# A minibinder at the tyrosine loop of a Ralstonia beta-barrel

A tyrosine in a loop between two strands was the landmark of this site, with a short helix and a stretch of sheet nearby. It belonged to the target, a heme-binding beta-barrel domain-containing protein from Ralstonia, of which the sequence here may be a single domain. The structures were all models, and every effect on binding should be read as a prediction drawn from them.

Target sequence: LRVASSILVMNRSSIHGADHITRLRTIGCHDLGKDQYFEKIVITDGPSATNASEQDLVSVSYHQQVFRKSDNKLFHDQVGYWIWDRKNNMIIDSFCIPRGVCATAEGRLKSQNAFNVSTSGPFAEHSFMQKHGKTHDFSIDLSLNQDGTLTYSQKTSLTIYGKQFVHIDSSTLRKKSEM

Starting binder, 71 residues: VRLEIEYDSETGELVPAAPGALPEPDDSADDAGNFERAYREYREVAERYGVDPDAPGFEERFLRFAYQALY

The binder's first helix lay against that tyrosine, Tyr161, and its second helix ran past the target's Ile160, Lys163 and Phe165. Its N-terminal strands and loops reached Gln36, Arg68 and Phe75 of the target. Each variant was made from the best design so far, the parent, and compared with it.

## The second helix

The first variant combined E59D and Y67N in the binder's second helix. Glu59 had only grazed the target's Lys163, while Tyr67 had rested against Leu158, Phe165 and His167. Computed binding went down, and the starting design remained the parent. The variant had no reliable placement on the target. Losing an aromatic ring from a largely nonpolar surface could have been costly, but the two changes could not be separated.

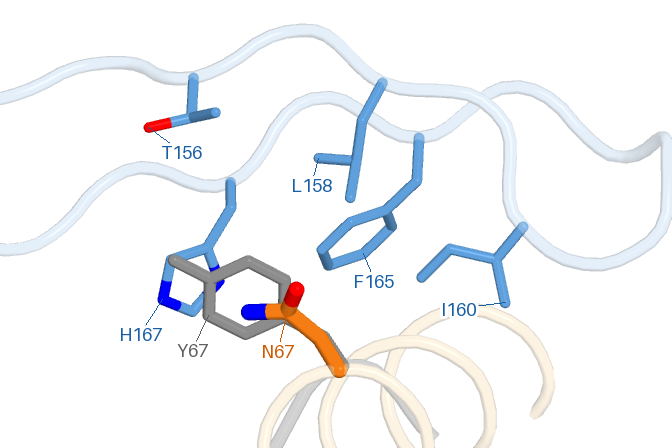
Y67N beside the target's Leu158, Phe165 and His167, with the old side chain gray, the new one orange and target residues blue. Only one of the repeated predictions is pictured each time, with dashes for its possible hydrogen bonds; the text goes by what most predictions agree on, which may be fewer bonds.

L70F enlarged a leucine that had touched the target's Ile160 and hydrogen-bonded through its backbone to Arg99. The change was predicted to be neutral and was not kept. Phe70 still met Ile160 and reached the target's Phe128, His132 and Gly133, while binder Pro25 picked up Tyr161. The bond to Arg99 was gone, however, so the extra packing may simply have offset that loss.

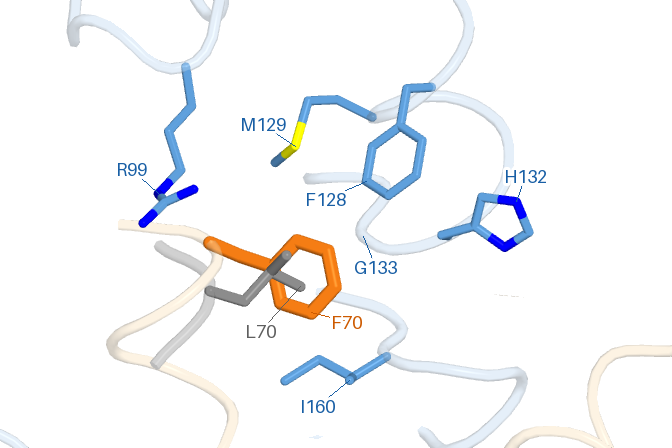
L70F among the target's Arg99, Phe128, His132, Gly133 and Ile160.

## The N-terminal strands and adjoining loops

L22P replaced a loop leucine that had brushed the target's Tyr161. The calculation had no real preference, and the parent stood. Pro22 made no lasting contact, although binder Phe62 now met Tyr161. The leucine's glancing touch had probably been worth little.

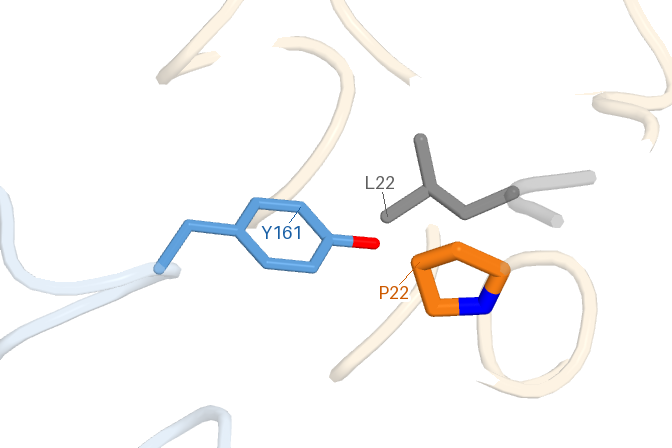
L22P near the target's Tyr161.

In the binder's first strand, D8H changed an aspartate in marginal contact with the target's Gln36. Computed binding stayed about level, so Asp8 was retained. The histidine skimmed Gln36 and Arg68 of the target without engaging either, as might be expected at the rim of an interface.

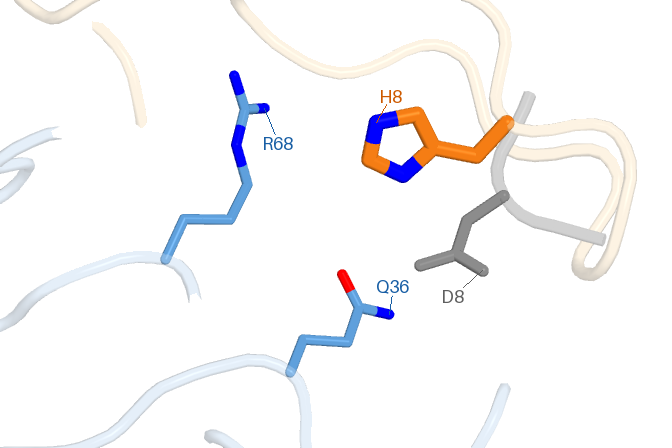
D8H with the target's Gln36 and Arg68.

Binder Pro25 had sat against Phe128 and His132 in the target's short helix, and P25K put a long, flexible side chain there. The variant was about equal by the score and was set aside. Lys25 hydrogen-bonded to His132 and lay along both it and Tyr161, and binder Phe62 again reached Tyr161. With the Phe128 contact lost, this looked like an even trade.

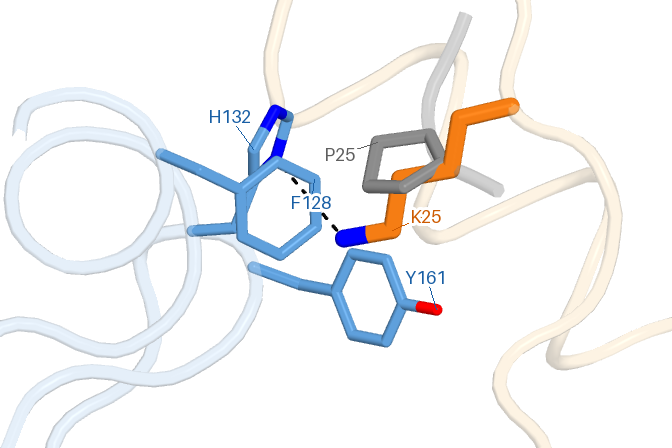
P25K beside the target's Phe128, His132 and Tyr161.

P16Q and P19F came together. Both prolines had leaned on the target's Phe75, and the backbone of Pro16 had hydrogen-bonded to Arg68. The pair was predicted to be deleterious and was dropped. No dependable pose emerged. Proline restricts the backbone and offers a compact surface to an aromatic ring, so shape and packing may both have suffered, though neither change could be blamed individually.

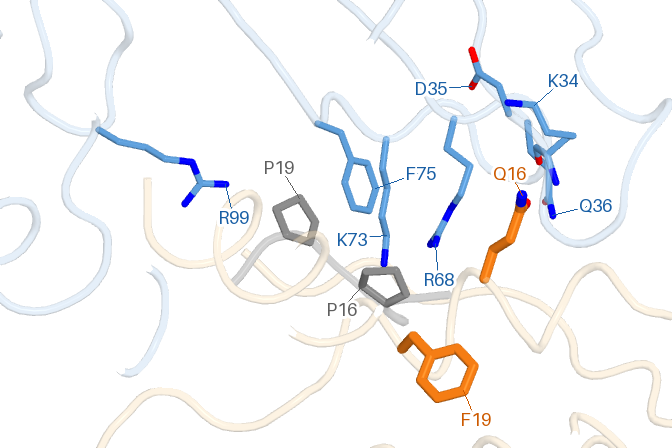
P16Q and P19F laid onto the earlier design's pose, near the target's Arg68, Lys73 and Phe75.

## The hairpin and the helices

The next variant joined T11L, in the binder's hairpin loop, with R64G, in its second helix. Thr11 had touched the target's Gln36 and shared a backbone hydrogen bond with Gly33, and Arg64 had lain across Phe165. Computed binding went up, and this became the parent.

Leu11 contacted the target's Lys34 and Gln36, with a backbone hydrogen bond to Lys34. Gly64 scarcely reached Phe165, and binder Gln68 gained a hydrogen bond to the target's Tyr37. Leucine may have suited the aliphatic stems of the lysine and glutamine, or removing the arginine may have let the helix settle. Neither change was tested alone.

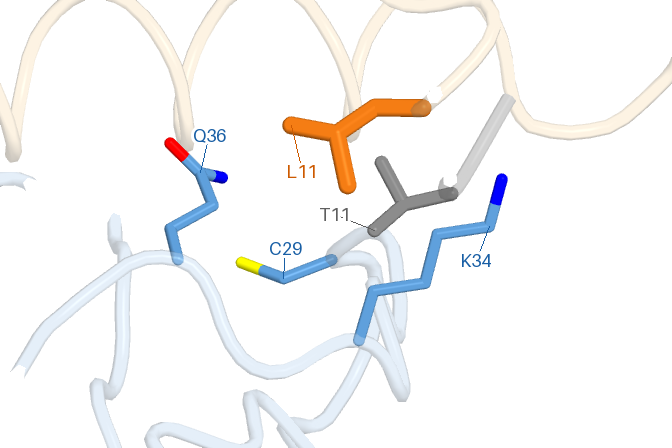
T11L with the target's Cys29, Lys34 and Gln36.

D8W returned to binder Asp8, which had no persistent target contact in this parent. The calculation disfavored it, and it was discarded. Trp8 met the target's His20, Phe38, Lys40 and Lys176 and made a backbone hydrogen bond with Arg174, but the binder had shifted its pose. Its Arg2, Glu4 and Ile5 found new partners, while Leu11 lost the target's Lys34, Glu13 lost Leu32, and Pro16 lost its bond to Arg68. Histidine had been tolerated here, but the larger indole apparently promoted another docking at the expense of established contacts.

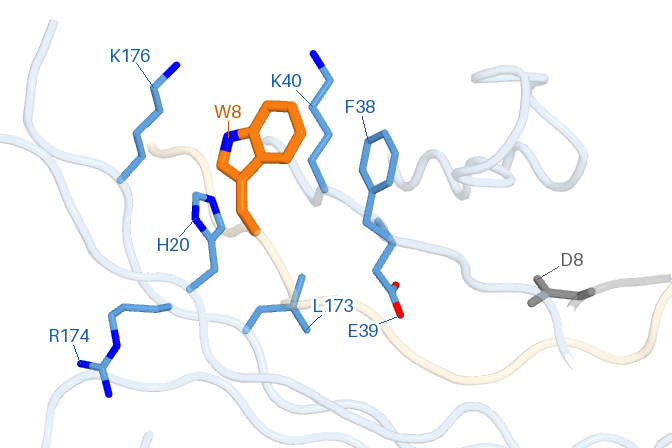
D8W with the old binder laid onto the new pose, near the target's His20, Phe38, Lys40, Arg174 and Lys176.

E60W altered a glutamate of the second helix that had rested on the target's Gly28 and Cys29. It was expected to reduce affinity and went no further. The modeled complex lost its well-defined arrangement, perhaps because a broad, rigid ring could not fit where a flexible side chain had.

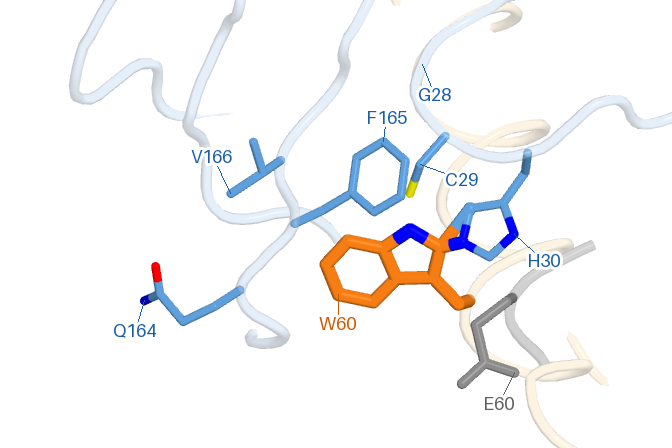
E60W near the target's Gly28, Cys29, His30 and Phe165.

In the first helix, F35L exchanged a phenylalanine that had contacted the target's Tyr161 and Lys163. This variant was inferior by the score, so Phe35 stayed. The binder could no longer be positioned with confidence. Leucine is also hydrophobic, which suggested that the ring's size or flat face mattered against the tyrosine and the lysine's stem.

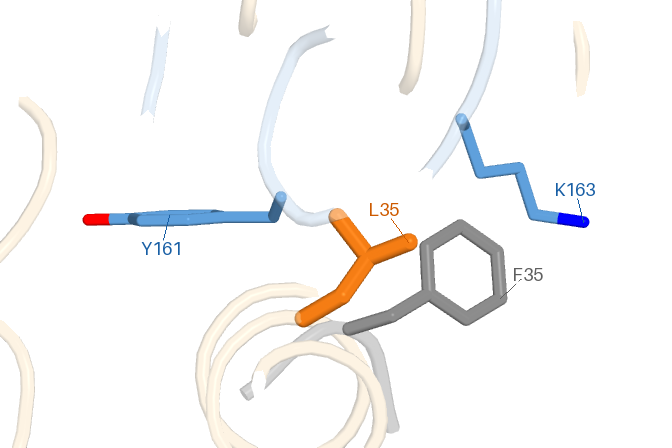
F35L beside the target's Tyr161 and Lys163.

E60K reversed the charge of the binder glutamate next to the target's Gly28 and Cys29. Computed binding hardly moved, and the parent was unchanged. Lys60 kept the Cys29 contact. Binder Asp31 gained a hydrogen bond to the target's His132 and left Gly162, while binder Tyr71 lost its hydrogen bond to Thr135. Taken with the tryptophan result, this implied that shape counted for more than charge at position 60.

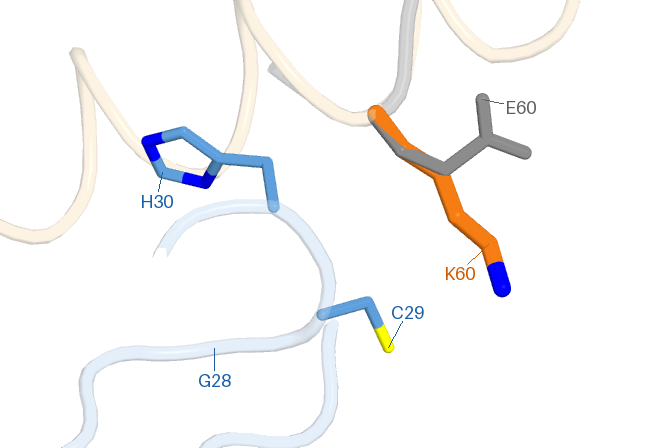
E60K with the target's Gly28, Cys29 and His30.

## The two ends of the binder

E59D was then paired with Y71N. Glu59 still made only a fleeting contact with the target's Lys163. The C-terminal Tyr71 had nestled among the target's Ile97, Met129, Thr156 and Leu158, hydrogen-bonding to Thr135 and, through its backbone, to His76. The combination was disfavored by the calculation and was not adopted. It yielded no trustworthy pose. Asparagine would be a poor filler for that mostly nonpolar pocket, but the accompanying E59D left the cause open.

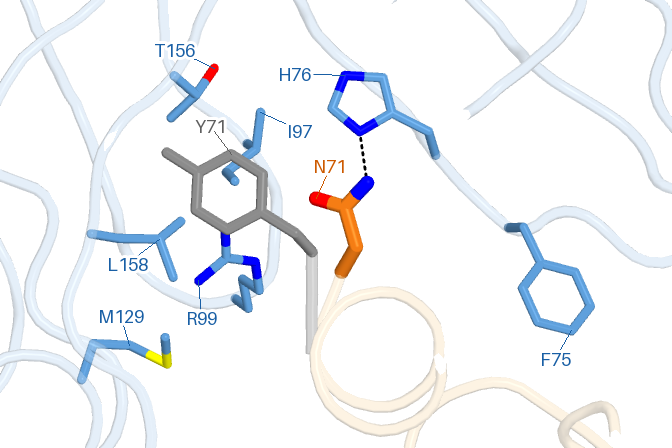
Y71N among the target's His76, Ile97, Met129, Thr156 and Leu158.

E10N changed a hairpin residue whose backbone had hydrogen-bonded to the target's Lys34. Computed binding fell, and Glu10 was kept. The variant found no convincing position. Asparagine could in principle make the same backbone bond, so the contacts did not explain the result; lost charge or an altered turn were possibilities.

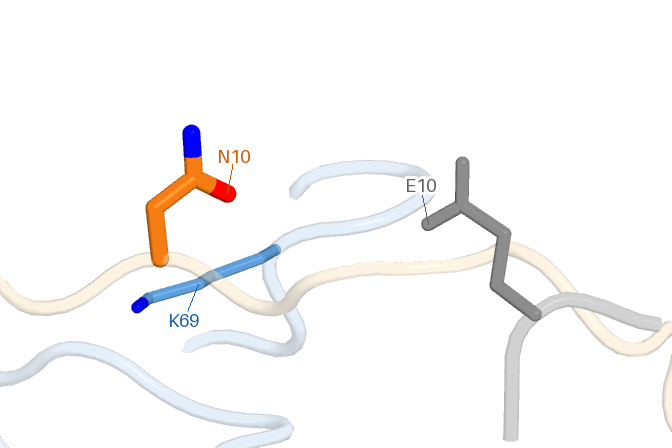
E10N laid onto the earlier design's pose, with the target's Lys69.

E4Q removed the charge from a binder glutamate that had no regular partner on the target. It was predicted to be neutral and was left behind. Gln4 likewise stayed clear, and although binder Glu13 lost touch with the target's Leu32, that contact seemed dispensable.

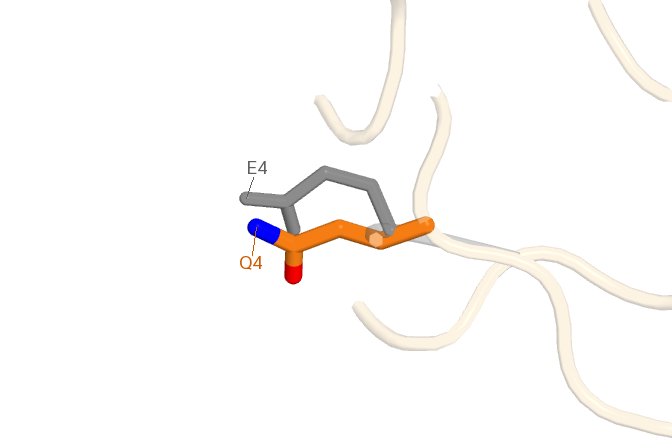
E4Q, with no target residue close enough to be drawn.

## Around Tyr161, Phe75 and Lys163

A38M lengthened an alanine of the first helix that already touched the target's Tyr161. Computed binding rose sharply, and the variant became the parent. Met38 lay against the same tyrosine. Binder Glu59 now formed a salt bridge with the target's Lys163, and binder Asp31 hydrogen-bonded to His132 while leaving Gly162. A flexible, sulfur-containing side chain can cover an aromatic ring more fully than a methyl group can, and that closer fit probably helped seat both helices.

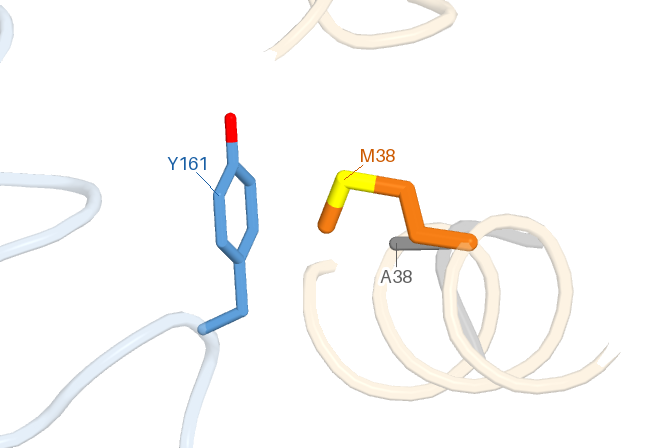
A38M against the target's Tyr161.

A18S added a hydroxyl to a loop alanine at the fringe of the target's Lys73 and Phe75. The change was expected to enhance affinity and was carried forward. Ser18 touched those residues just as lightly, but its neighbor Pro19 gained a backbone hydrogen bond to the target's Arg99. The predicted benefit was therefore probably indirect, through a small adjustment of the loop.

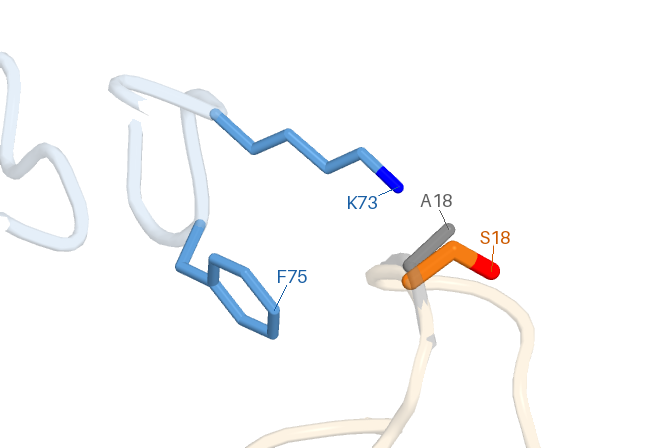
A18S near the target's Lys73 and Phe75.

E59D, on its own, shortened the binder glutamate now salt-bridged to the target's Lys163. It was predicted to be strongly deleterious, and the parent was retained. No credible pose remained. Aspartate keeps the charge but has less reach and is less comfortable in a helix. Both earlier variants carrying it had also lost their poses, before the bridge had formed, so a broken bridge may not have been the whole explanation. Those results consequently could not establish that either Tyr67 or Tyr71 was essential.

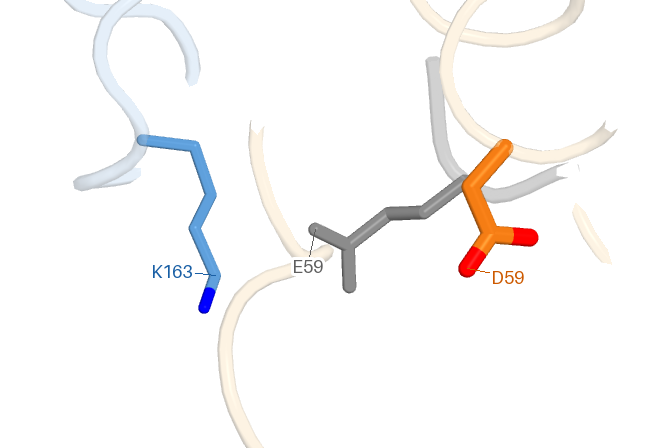
E59D beside the target's Lys163.

## What the site asked of a binder

The best design carried T11L, A18S, A38M and R64G. It was far superior to the start by the score, and its interface was modeled with confidence.

Final binder: VRLEIEYDSELGELVPASPGALPEPDDSADDAGNFERMYREYREVAERYGVDPDAPGFEERFLGFAYQALY

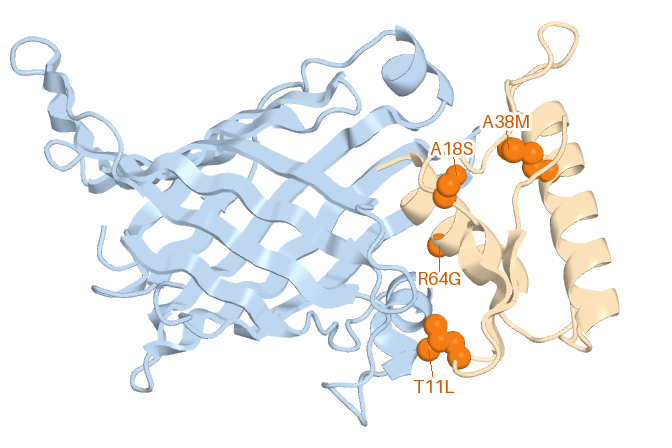
The whole final complex, with the target pale blue, the binder pale orange and side chains that differ from the start as orange spheres.

The predictions favored close packing around the target's Tyr161, with an aromatic ring at binder position 35 and methionine at 38, flanked by Asp31 and Asn34. Beside it, the target's Lys163 was best served by a full-length glutamate at 59. These positions had the clearest support from single changes.

The second helix and C-terminus covered the target's Leu158, Ile160 and Phe165 with Leu63, Tyr67 and Leu70, and placed Tyr71 against Ile97 and Met129. The models supported large hydrophobic or aromatic side chains there, though the tyrosines were never tested alone. Backbone hydrogen bonds to the target's Arg68, Lys73 and Arg99 helped hold the binder's loops and tail. The calculation preferred serine at 18, the prolines at 16 and 19 as a pair, and Leu11 together with Gly64.

Binder positions 4, 22, 25 and 70 accepted the changes tried without predicted gain. The calculations argued against aspartate at 59, leucine at 35, asparagine at 10 and tryptophan at 8 or 60. Overall, they favored a fuller fit against Tyr161 within the existing pose over added bulk at the rim.